# Tuning a minibinder against a Uma2 family endonuclease

The target is a Uma2 family endonuclease from Actinocorallia.

Target sequence: MAIRHRPKIQRAQTEPNVRKVFEELVVPGGFQAELVDGEIILSPSGKRLHWLLIWALIQRFAQHSQWQCVAEQTVEHPGFQDLPEPDFFLVPKTADDPAHDAEYYPADQILFAAEVVSRSNADKDKVRKESLYAKFGIPLYLVIDPFEGQCVLHREPRGSLYDDKRTLPFGEPIELPAPLNITLSTDDFRTYPKRDARRDEASDGGRPRAGTPEAPSPPEAPQEDEEAQTD

Starting minibinder: MKKEKDIVPVILENDNGSITVPIDLNELKEDAKTMTPEEFEKKYKKLIEKYAKQSPKLNLEDVLGPGIEFFYDLGKA

Predicted structure:
């Protein structure tokens, strides 16, 4: 008896039903929650520049009627328990079919996802998210880094890796291949200033304005005045 | 079959770093039902502080209140 080491079903505890727990969360104001690699991640909502970069993406993609821009909504894949919340993603306009009563967006409908780097866990979360979105089969994944002033485009997902990876500085246009086949301008992408960051930038990460999860609306200010895509 | 602990790892982040706090979900739910808010805060503040020692760069004050609030609401669910 003592010799047989039985693998215990207690492994069910090492595999808790974390997804059910996650689905019942109440997230404090100014924070977002994600489920990645079996862990619940509670992180501050993005700073003002983070939002402005997402808004810049919305402005570029909203001109294409075949696609729906989505911000800060949860994505799922039936093969995995992970429930990430990409900062931005695109689905085909037809994916907003009212007959789809899914609580989350299915990963196989996502044409493009983007994440804006934040100070917290930037390196760790990049590797985890890159692997996760590749496993989800998301064909194009863009990392926007306002600290280094660069973008990294990942494409050709295969298993847990993207087979192709290109780094482009802000201001250099990004060629987005199939399934999008467009050029993305980054002329007005801004970086965080290099100065004593302890002041306002430290507080921006805790900004209490929780992002509304629905399809993003323009800021209250009229867009015509802001036709200042001129940046 | 013997009932196992239901441990949920929760990562609390800010701009300075992160910690992983293992939460015993069954204990959390019981604590949320039976403790006063003051007792709950005291217990879970100590829990967060215990794991915060593993990441000295983390500004504890940024995560303490939100973390306790999150755990309380999770236990009430």
């Amino acid at each position: 008896m003592a010799i047989r080491h039985r693998p215990k079903i207690q492994r069910a505890q090492t595999e808790p039903n974390v997804r059910k727990v996650f689905e019942e969360l109440v997230v404090p104001g100014g924070f977002q929650a994600e489920l990645v690699d079996g862990e619940i991640i509670l992180s501050p909502s993005g700073k003002r520049l983070h939002w402005l970069l997402i808004w810049a993406l919305i402005q570029r993609f909203a001109q294409h009627s075949q696609w729906q821009c989505v911000a800060e909504q949860t994505v799922e894949h039936p093969g995995f328990q992970d429930l990430p919340e990409p900062d931005f993603f695109l689905v085909p306009k037809t994916a907003d079919d009212p007959a789809h009563d899914a609580e989350y967006y299915p990963a196989d409908q996502i044409l493009f996802a983007a994440e804006v780097v934040s100070r917290s866990n930037a390196d760790k979360d990049k590797v985890r998210k890159e692997s996760l979105y590749a496993k989800f089969g998301i064909p194009l994944y863009l990392v926007i880094d306002p600290f280094e002033g660069q973008c990294v485009l990942h494409r050709e997902p295969r298993g847990s890796l993207y087979d192709d990876k290109r780094t482009l500085p802000f201001g250099e246009p990004i060629e987005l291949p199939a399934p999008l086949n467009i050029t993305l301008s980054t002329d007005d992408f801004r970086t965080y200033p290099k100065r004593d960051a302890r002041r306002d930038e430290a507080s921006d990460g805790g900004r209490p304005r929780a992002g509304t999860p629905e399809a993003p609306s323009p800021p209250e200010a009229p867009q015509e005045d802001e036709e200042a895509q001129t940046d | 079959m013997k009932k196992e602990k239901d441990i949920v790892p929760v990562i609390l982040e800010n701009d300075n770093g992160s910690i992983t706090v293992p939460i015993d979900l069954n204990e959390l739910k019981e604590d949320a039902k039976t403790m006063t808010p003051e007792e709950f805060e005291k217990k879970y503040k100590k829990l967060i502080e215990k794991y915060a020692k593993q990441s000295p760069k983390l500004n504890l004050e940024d995560v303490l209140g939100p973390g306790i609030e999150f755990f309380y609401d999770l236990g009430k669910a």

Every structure and binding outcome described here comes from computational prediction, not from measurement.

## Round 1: Glu4Asp and Val10Glu

The predicted outcome of Glu4Asp with Val10Glu is weaker binding than the starting design, which remains the reference, the best design so far. The binder's Glu4 sits in a loop with no steady target contact, while Val10, in its first strand, grazes target Ile40. The variant cannot be placed reliably. Glutamate may disturb the strand or suit the nonpolar isoleucine poorly, but the two changes cannot be separated.

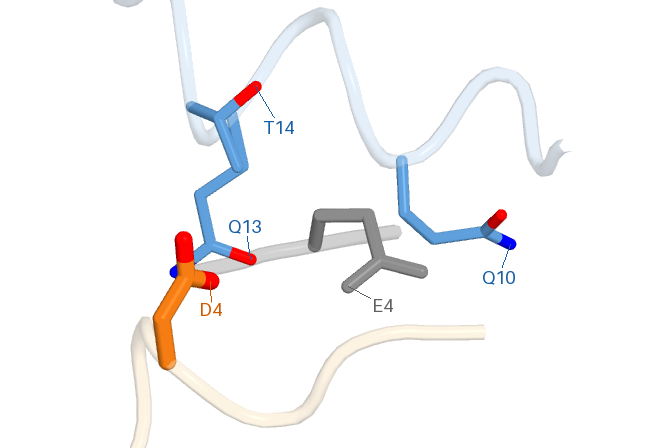
Glu4Asp laid onto the earlier pose, with the old side chain gray, the new one orange, and target Gln10, Gln13 and Thr14 blue. Only one of the repeated predictions is pictured each time, with dashes for its possible hydrogen bonds; some don't hold up in repeat predictions, and the text doesn't count them.

## Round 2: Asp6Phe

With Asp6Phe in place, the binder is expected to roughly match the reference. Asp6, in a binder loop, only brushes target Asn17, whereas the larger phenylalanine packs against Asn17 and Val18. The added contact brings no evident benefit, so Asp6 stays.

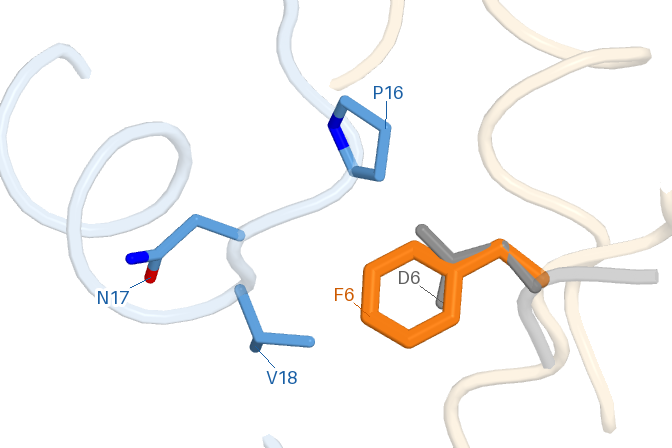
Asp6Phe with target Pro16, Asn17 and Val18, the old binder laid onto the new pose.

## Round 3: Asn14Ser

The computed verdict on Asn14Ser is improved binding, and this variant becomes the reference. Either side chain at this first-strand position lightly touches target Pro44 and Ser120. The difference appears next door, where binder Glu13 gains a hydrogen bond to target Ser43 and packs against Ser120. The smaller serine may let its neighbor settle closer.

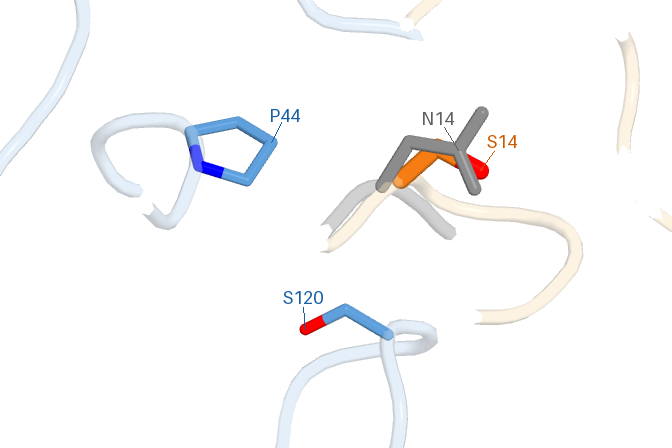
Asn14Ser with target Pro44 and Ser120.

## Round 4: Ser18Gln

Carrying Ser18Gln, the binder is predicted to attach about as firmly as before. Ser18, in the binder's second strand, hydrogen-bonds to target Asn121. The longer glutamine gives up that bond and skims Ser120, Ala122 and Asp125, suggesting that the bond is dispensable. The reference keeps serine.

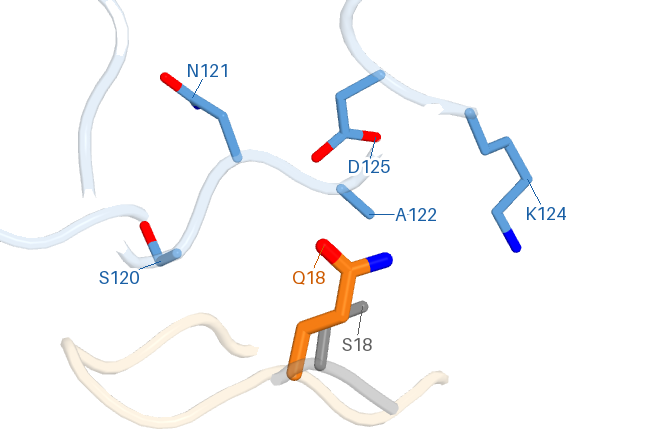
Ser18Gln with target Ser120, Asn121, Ala122, Lys124 and Asp125.

## Round 5: Gly17Ala

For the Gly17Ala variant, modelled binding is on a par with the reference. The binder's Gly17, also in the second strand, has no consistent target contact, and alanine's methyl group just reaches target Ser120. The small addition seems tolerated but is not kept.

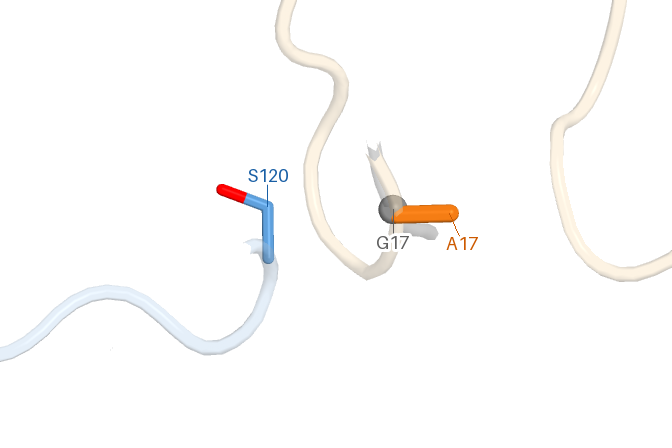
Gly17Ala with target Ser120, the old binder laid onto the new pose.

## Round 6: Ser18Leu and Leu74Ser

For Ser18Leu with Leu74Ser, predicted binding is far lower, and both are dropped. In the reference, binder Ser18 bonds to target Asn121, and Leu74, on the third helix, packs against target Val21 and Leu25. The variant has no dependable pose. Since round 4 lost the Asn121 bond harmlessly, placing a small polar serine against that hydrophobic patch is the likelier cause, although Leu18 may contribute.

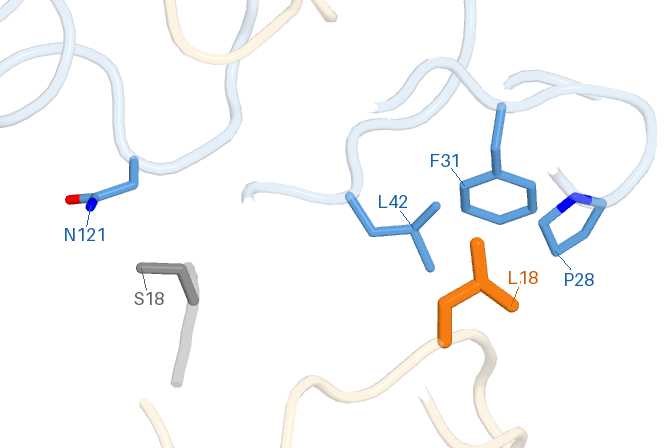
Ser18Leu laid onto the earlier pose, with target Pro28, Phe31, Leu42 and Asn121.

## Round 7: Ser14Asn and Leu25Tyr

The expected outcome of Ser14Asn with Leu25Tyr is essentially unchanged binding, so the reference stands. The restored Asn14 makes a backbone hydrogen bond with target Ser120. On the binder's first helix, Leu25 grazes target Asn17, whereas tyrosine packs against Val21.

The pose shifts, bringing binder Val8 against target Val21, but Glu13 loses its bond to target Ser43 and Glu69 leaves target Pro28. Because serine beat asparagine in round 3, the tyrosine may be offsetting a loss.

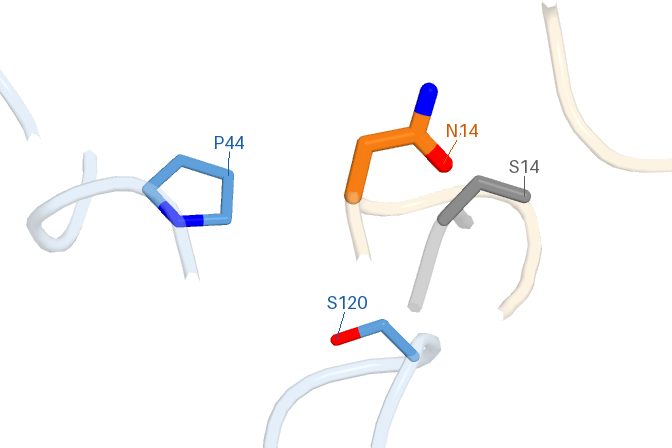
Ser14Asn with target Pro44 and Ser120.

## Round 8: Ser14Asp and Asp15Glu

If Ser14Asp and Asp15Glu go ahead, the reference is predicted to remain the better binder, so neither is adopted. Binder Asp14 gains a backbone hydrogen bond with target Ser120. In the adjoining loop, Glu15 still packs against target Lys47 and bonds backbone to backbone with Arg119 and Ser120, but lacks Asp15's salt bridge to Lys47. The pose moves, and the bond from binder Glu13 to target Ser43 disappears. The new backbone bonds apparently fail to compensate.

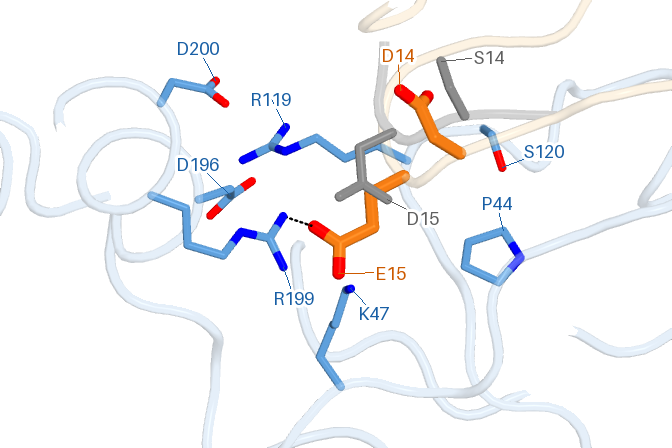
Ser14Asp and Asp15Glu with target residues including Pro44, Lys47, Arg119 and Ser120.

## Round 9: Lys29Arg

The modelled verdict on Lys29Arg is much the same binding. On the binder's first helix, both long, positive side chains make only glancing contact with target Val21, which offers no charged partner. Lys29 is retained.

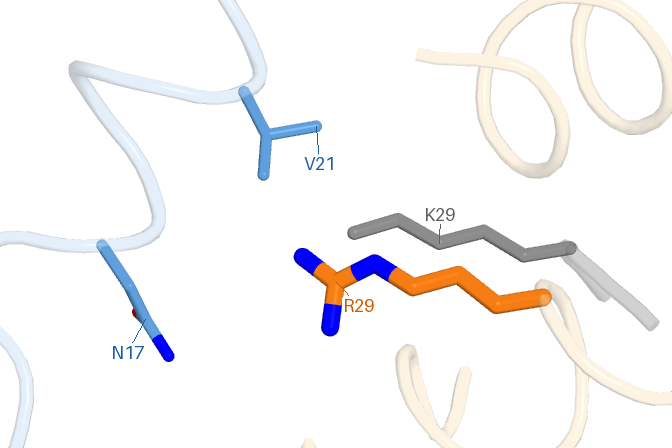
Lys29Arg with target Asn17 and Val21.

## Round 10: Val8Ala and Asp73Glu

Carrying Val8Ala and Asp73Glu, the binder is expected to hold on with similar firmness. In its first strand, Val8 packs against target Val18 and Ile40, while the shorter alanine reaches only Val18. On its third helix, either acid at position 73 rests against target Val26. The pair is tolerated but not carried forward.

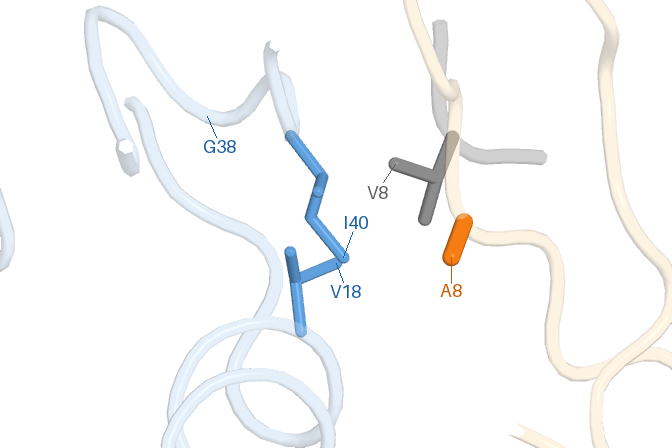
Val8Ala with target Val18, Gly38 and Ile40.

## Round 11: Asp15Glu

When Asp15Glu is examined alone, the predicted result is parity with the reference, which keeps aspartate. The longer glutamate packs against target Lys47 without the salt bridge, and binder Glu69 loses contact with target Pro28. The bridge therefore seems optional, and the setback in round 8 probably comes from Asp14 or from the combination.

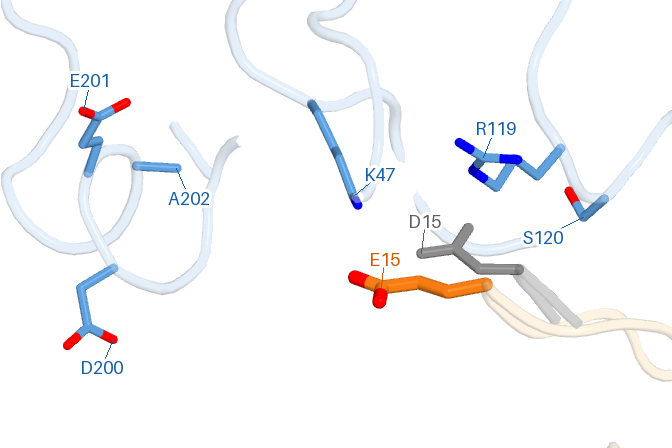
Asp15Glu with target residues including Lys47, Arg119 and Ser120.

## Round 12: Ile11Val and Pro37Glu

For Ile11Val with Pro37Glu, computed binding is higher, and both enter the reference. Like isoleucine, binder Val11 packs against target Glu39 and Ile41 and forms backbone hydrogen bonds with Ile40 and Leu42. Both residues are beta-branched, which suits this strand pairing.

Position 37, on the binder's second helix, has no steady target contact before or after, and binder Glu13 stops packing against target Ser120. The contacts do not explain the gain, and neither change can be credited alone.

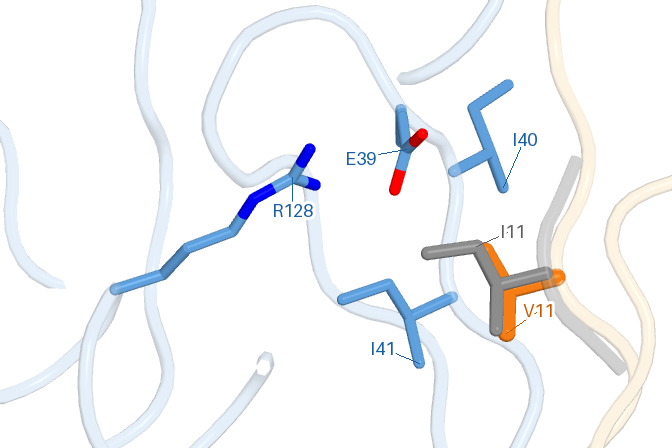
Ile11Val with target Glu39, Ile40, Ile41 and Arg128.

## Round 13: Leu25His

The predicted outcome of Leu25His is an improvement, giving a new reference. The binder's Leu25 only skims target Val21, while histidine packs against it. As the pose adjusts, binder Val8 moves from target Val18 to Val21, and Ala77 meets target Glu24. Tyrosine in round 7 also packs against Val21, so a flat ring may fit this spot better than leucine.

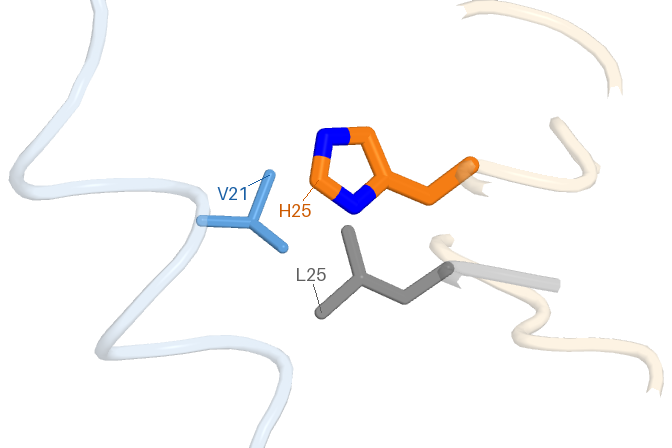
Leu25His with target Val21.

## Round 14: Leu12Arg

If Leu12Arg is made, the reference is expected to be by far the stronger binder, so leucine stays. Binder Leu12 packs against target Leu42 within the paired strands, and with arginine no convincing pose emerges. A long, charged side chain probably cannot be accommodated against this nonpolar surface.

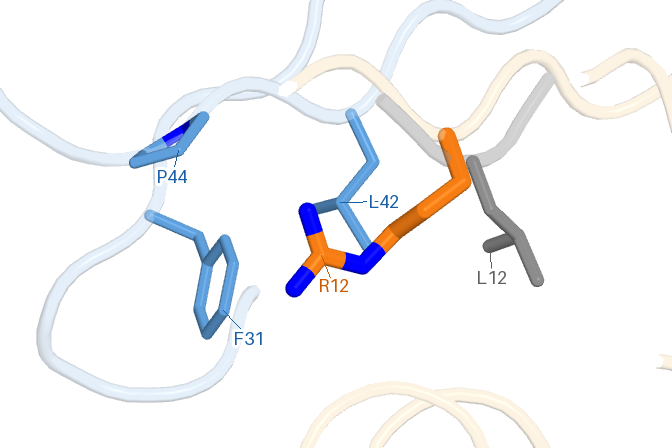
Leu12Arg with target Phe31, Leu42 and Pro44.

## Round 15: Val8Phe and Val11Tyr

The computed verdict on Val8Phe with Val11Tyr is greatly reduced binding, and both valines stay. Binder Val8 packs against target Val21 and Ile40, and Val11 lies against Glu39 and Ile41 while helping to pair the backbones. With the aromatic replacements, the binder's placement becomes uncertain. Smaller residues were tolerated at both positions, which suggests crowding, though either ring could be responsible.

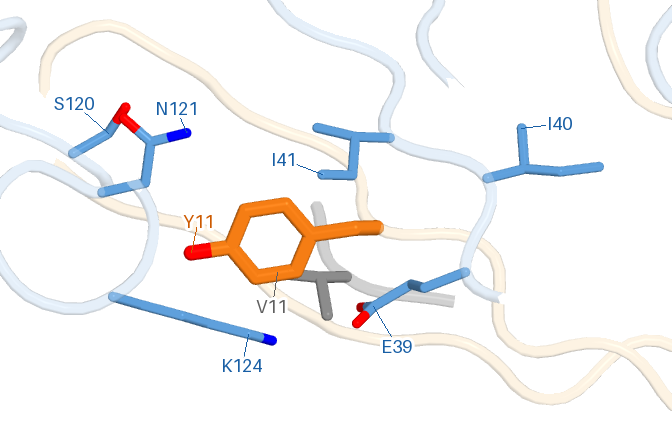
Val11Tyr with target residues including Glu39, Ile40 and Ile41.

## Round 16: Asn16Leu and Gly17His

Carrying Asn16Leu and Gly17His, the binder is predicted to attach much less firmly, so the pair is discarded. Neither original residue, at the entry to the binder's second strand, holds a steady target contact. Leu16 now packs against target Arg119, and His17 grazes Ser120. The pose shifts, with binder Asp15 gaining a backbone bond to target Ser120 and Glu13 losing its bond to Ser43.

These differences hardly explain so large a loss. Asparagine and glycine often favor tight turns, so bulky replacements may strain the binder itself.

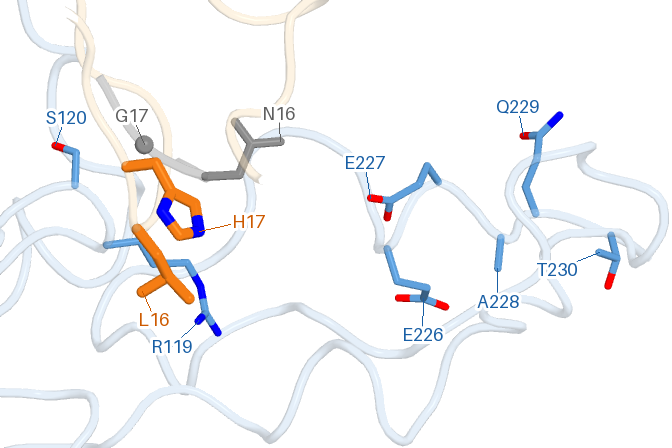
Asn16Leu and Gly17His with target residues including Arg119 and Ser120.

## Round 17: Glu13Arg and Phe70Leu

For the variant with Glu13Arg and Phe70Leu, modelled binding shows a gain over the reference, and both are kept. Binder Glu13 places a negative charge near target Asp125. Arginine forms a salt bridge there instead and adds packing against Ser120 and Asp125, while preserving the contacts with Ile41, Leu42 and Ser43.

On the binder's third helix, Leu70 keeps phenylalanine's contacts with target Leu25, Pro28 and Leu42 but no longer reaches Ile40. The pose shifts, and binder Asp73 settles against target Val26. Turning repulsion into attraction is a plausible explanation, but neither change is tested alone.

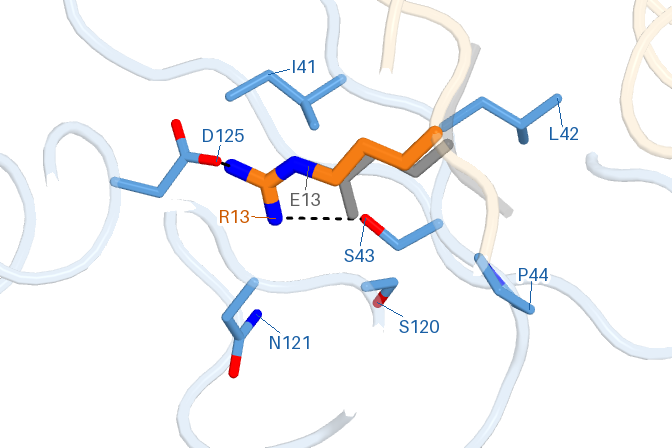
Glu13Arg with target residues including Ile41, Ser43, Ser120 and Asp125.

## The resulting design

The best design overall carries Ile11Val, Glu13Arg, Asn14Ser, Leu25His, Pro37Glu and Phe70Leu. It is predicted to bind far better than the starting design, with a confidently modelled interface.

Final sequence: MKKEKDIVPVVLRSDNGSITVPIDHNELKEDAKTMTEEEFEKKYKKLIEKYAKQSPKLNLEDVLGPGIELFYDLGKA

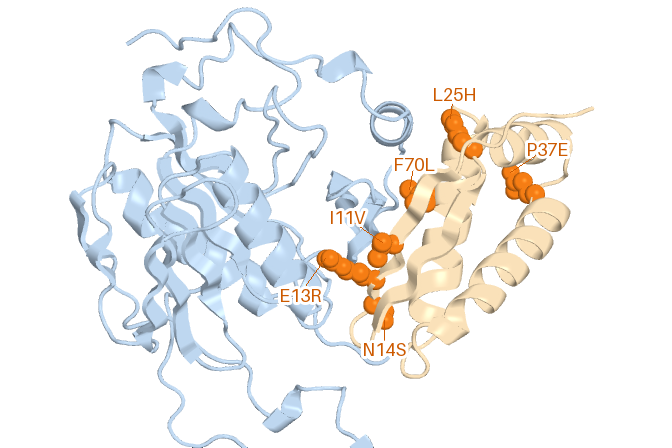
The final complex, with the target pale blue, the binder pale orange, and side chains that differ from the start as orange spheres.

## What this target wants from a binder

The predictions favor a binder strand that pairs with the target's strand, with backbone bonds from binder positions 9, 11 and 13 to target Ile40 and Leu42. They favor compact aliphatic residues at 8 and 11, and leucine at 12 against target Leu42. At the strand's end, the preferred arrangement is Arg13 facing target Asp125, followed by a small serine at 14. Either acid serves at 15, near target Lys47.

Beside the strand, the models favor hydrophobic coverage from the binder's third helix: Pro66 on target Phe31, Leu70 on target Leu25, Pro28 and Leu42, and Leu74 on target Val21 and Leu25. Histidine at binder position 25 adds a ring against Val21.

The clearest thing to avoid is arginine at binder position 12. Changes tested only in pairs also argue against aromatics at 8 and 11, bulk at 16 and 17, serine at 74, and acids at 10 or 14. Extra peripheral contacts do not by themselves improve predicted binding, so the models favor preserving the strand pairing and the hydrophobic packing around it.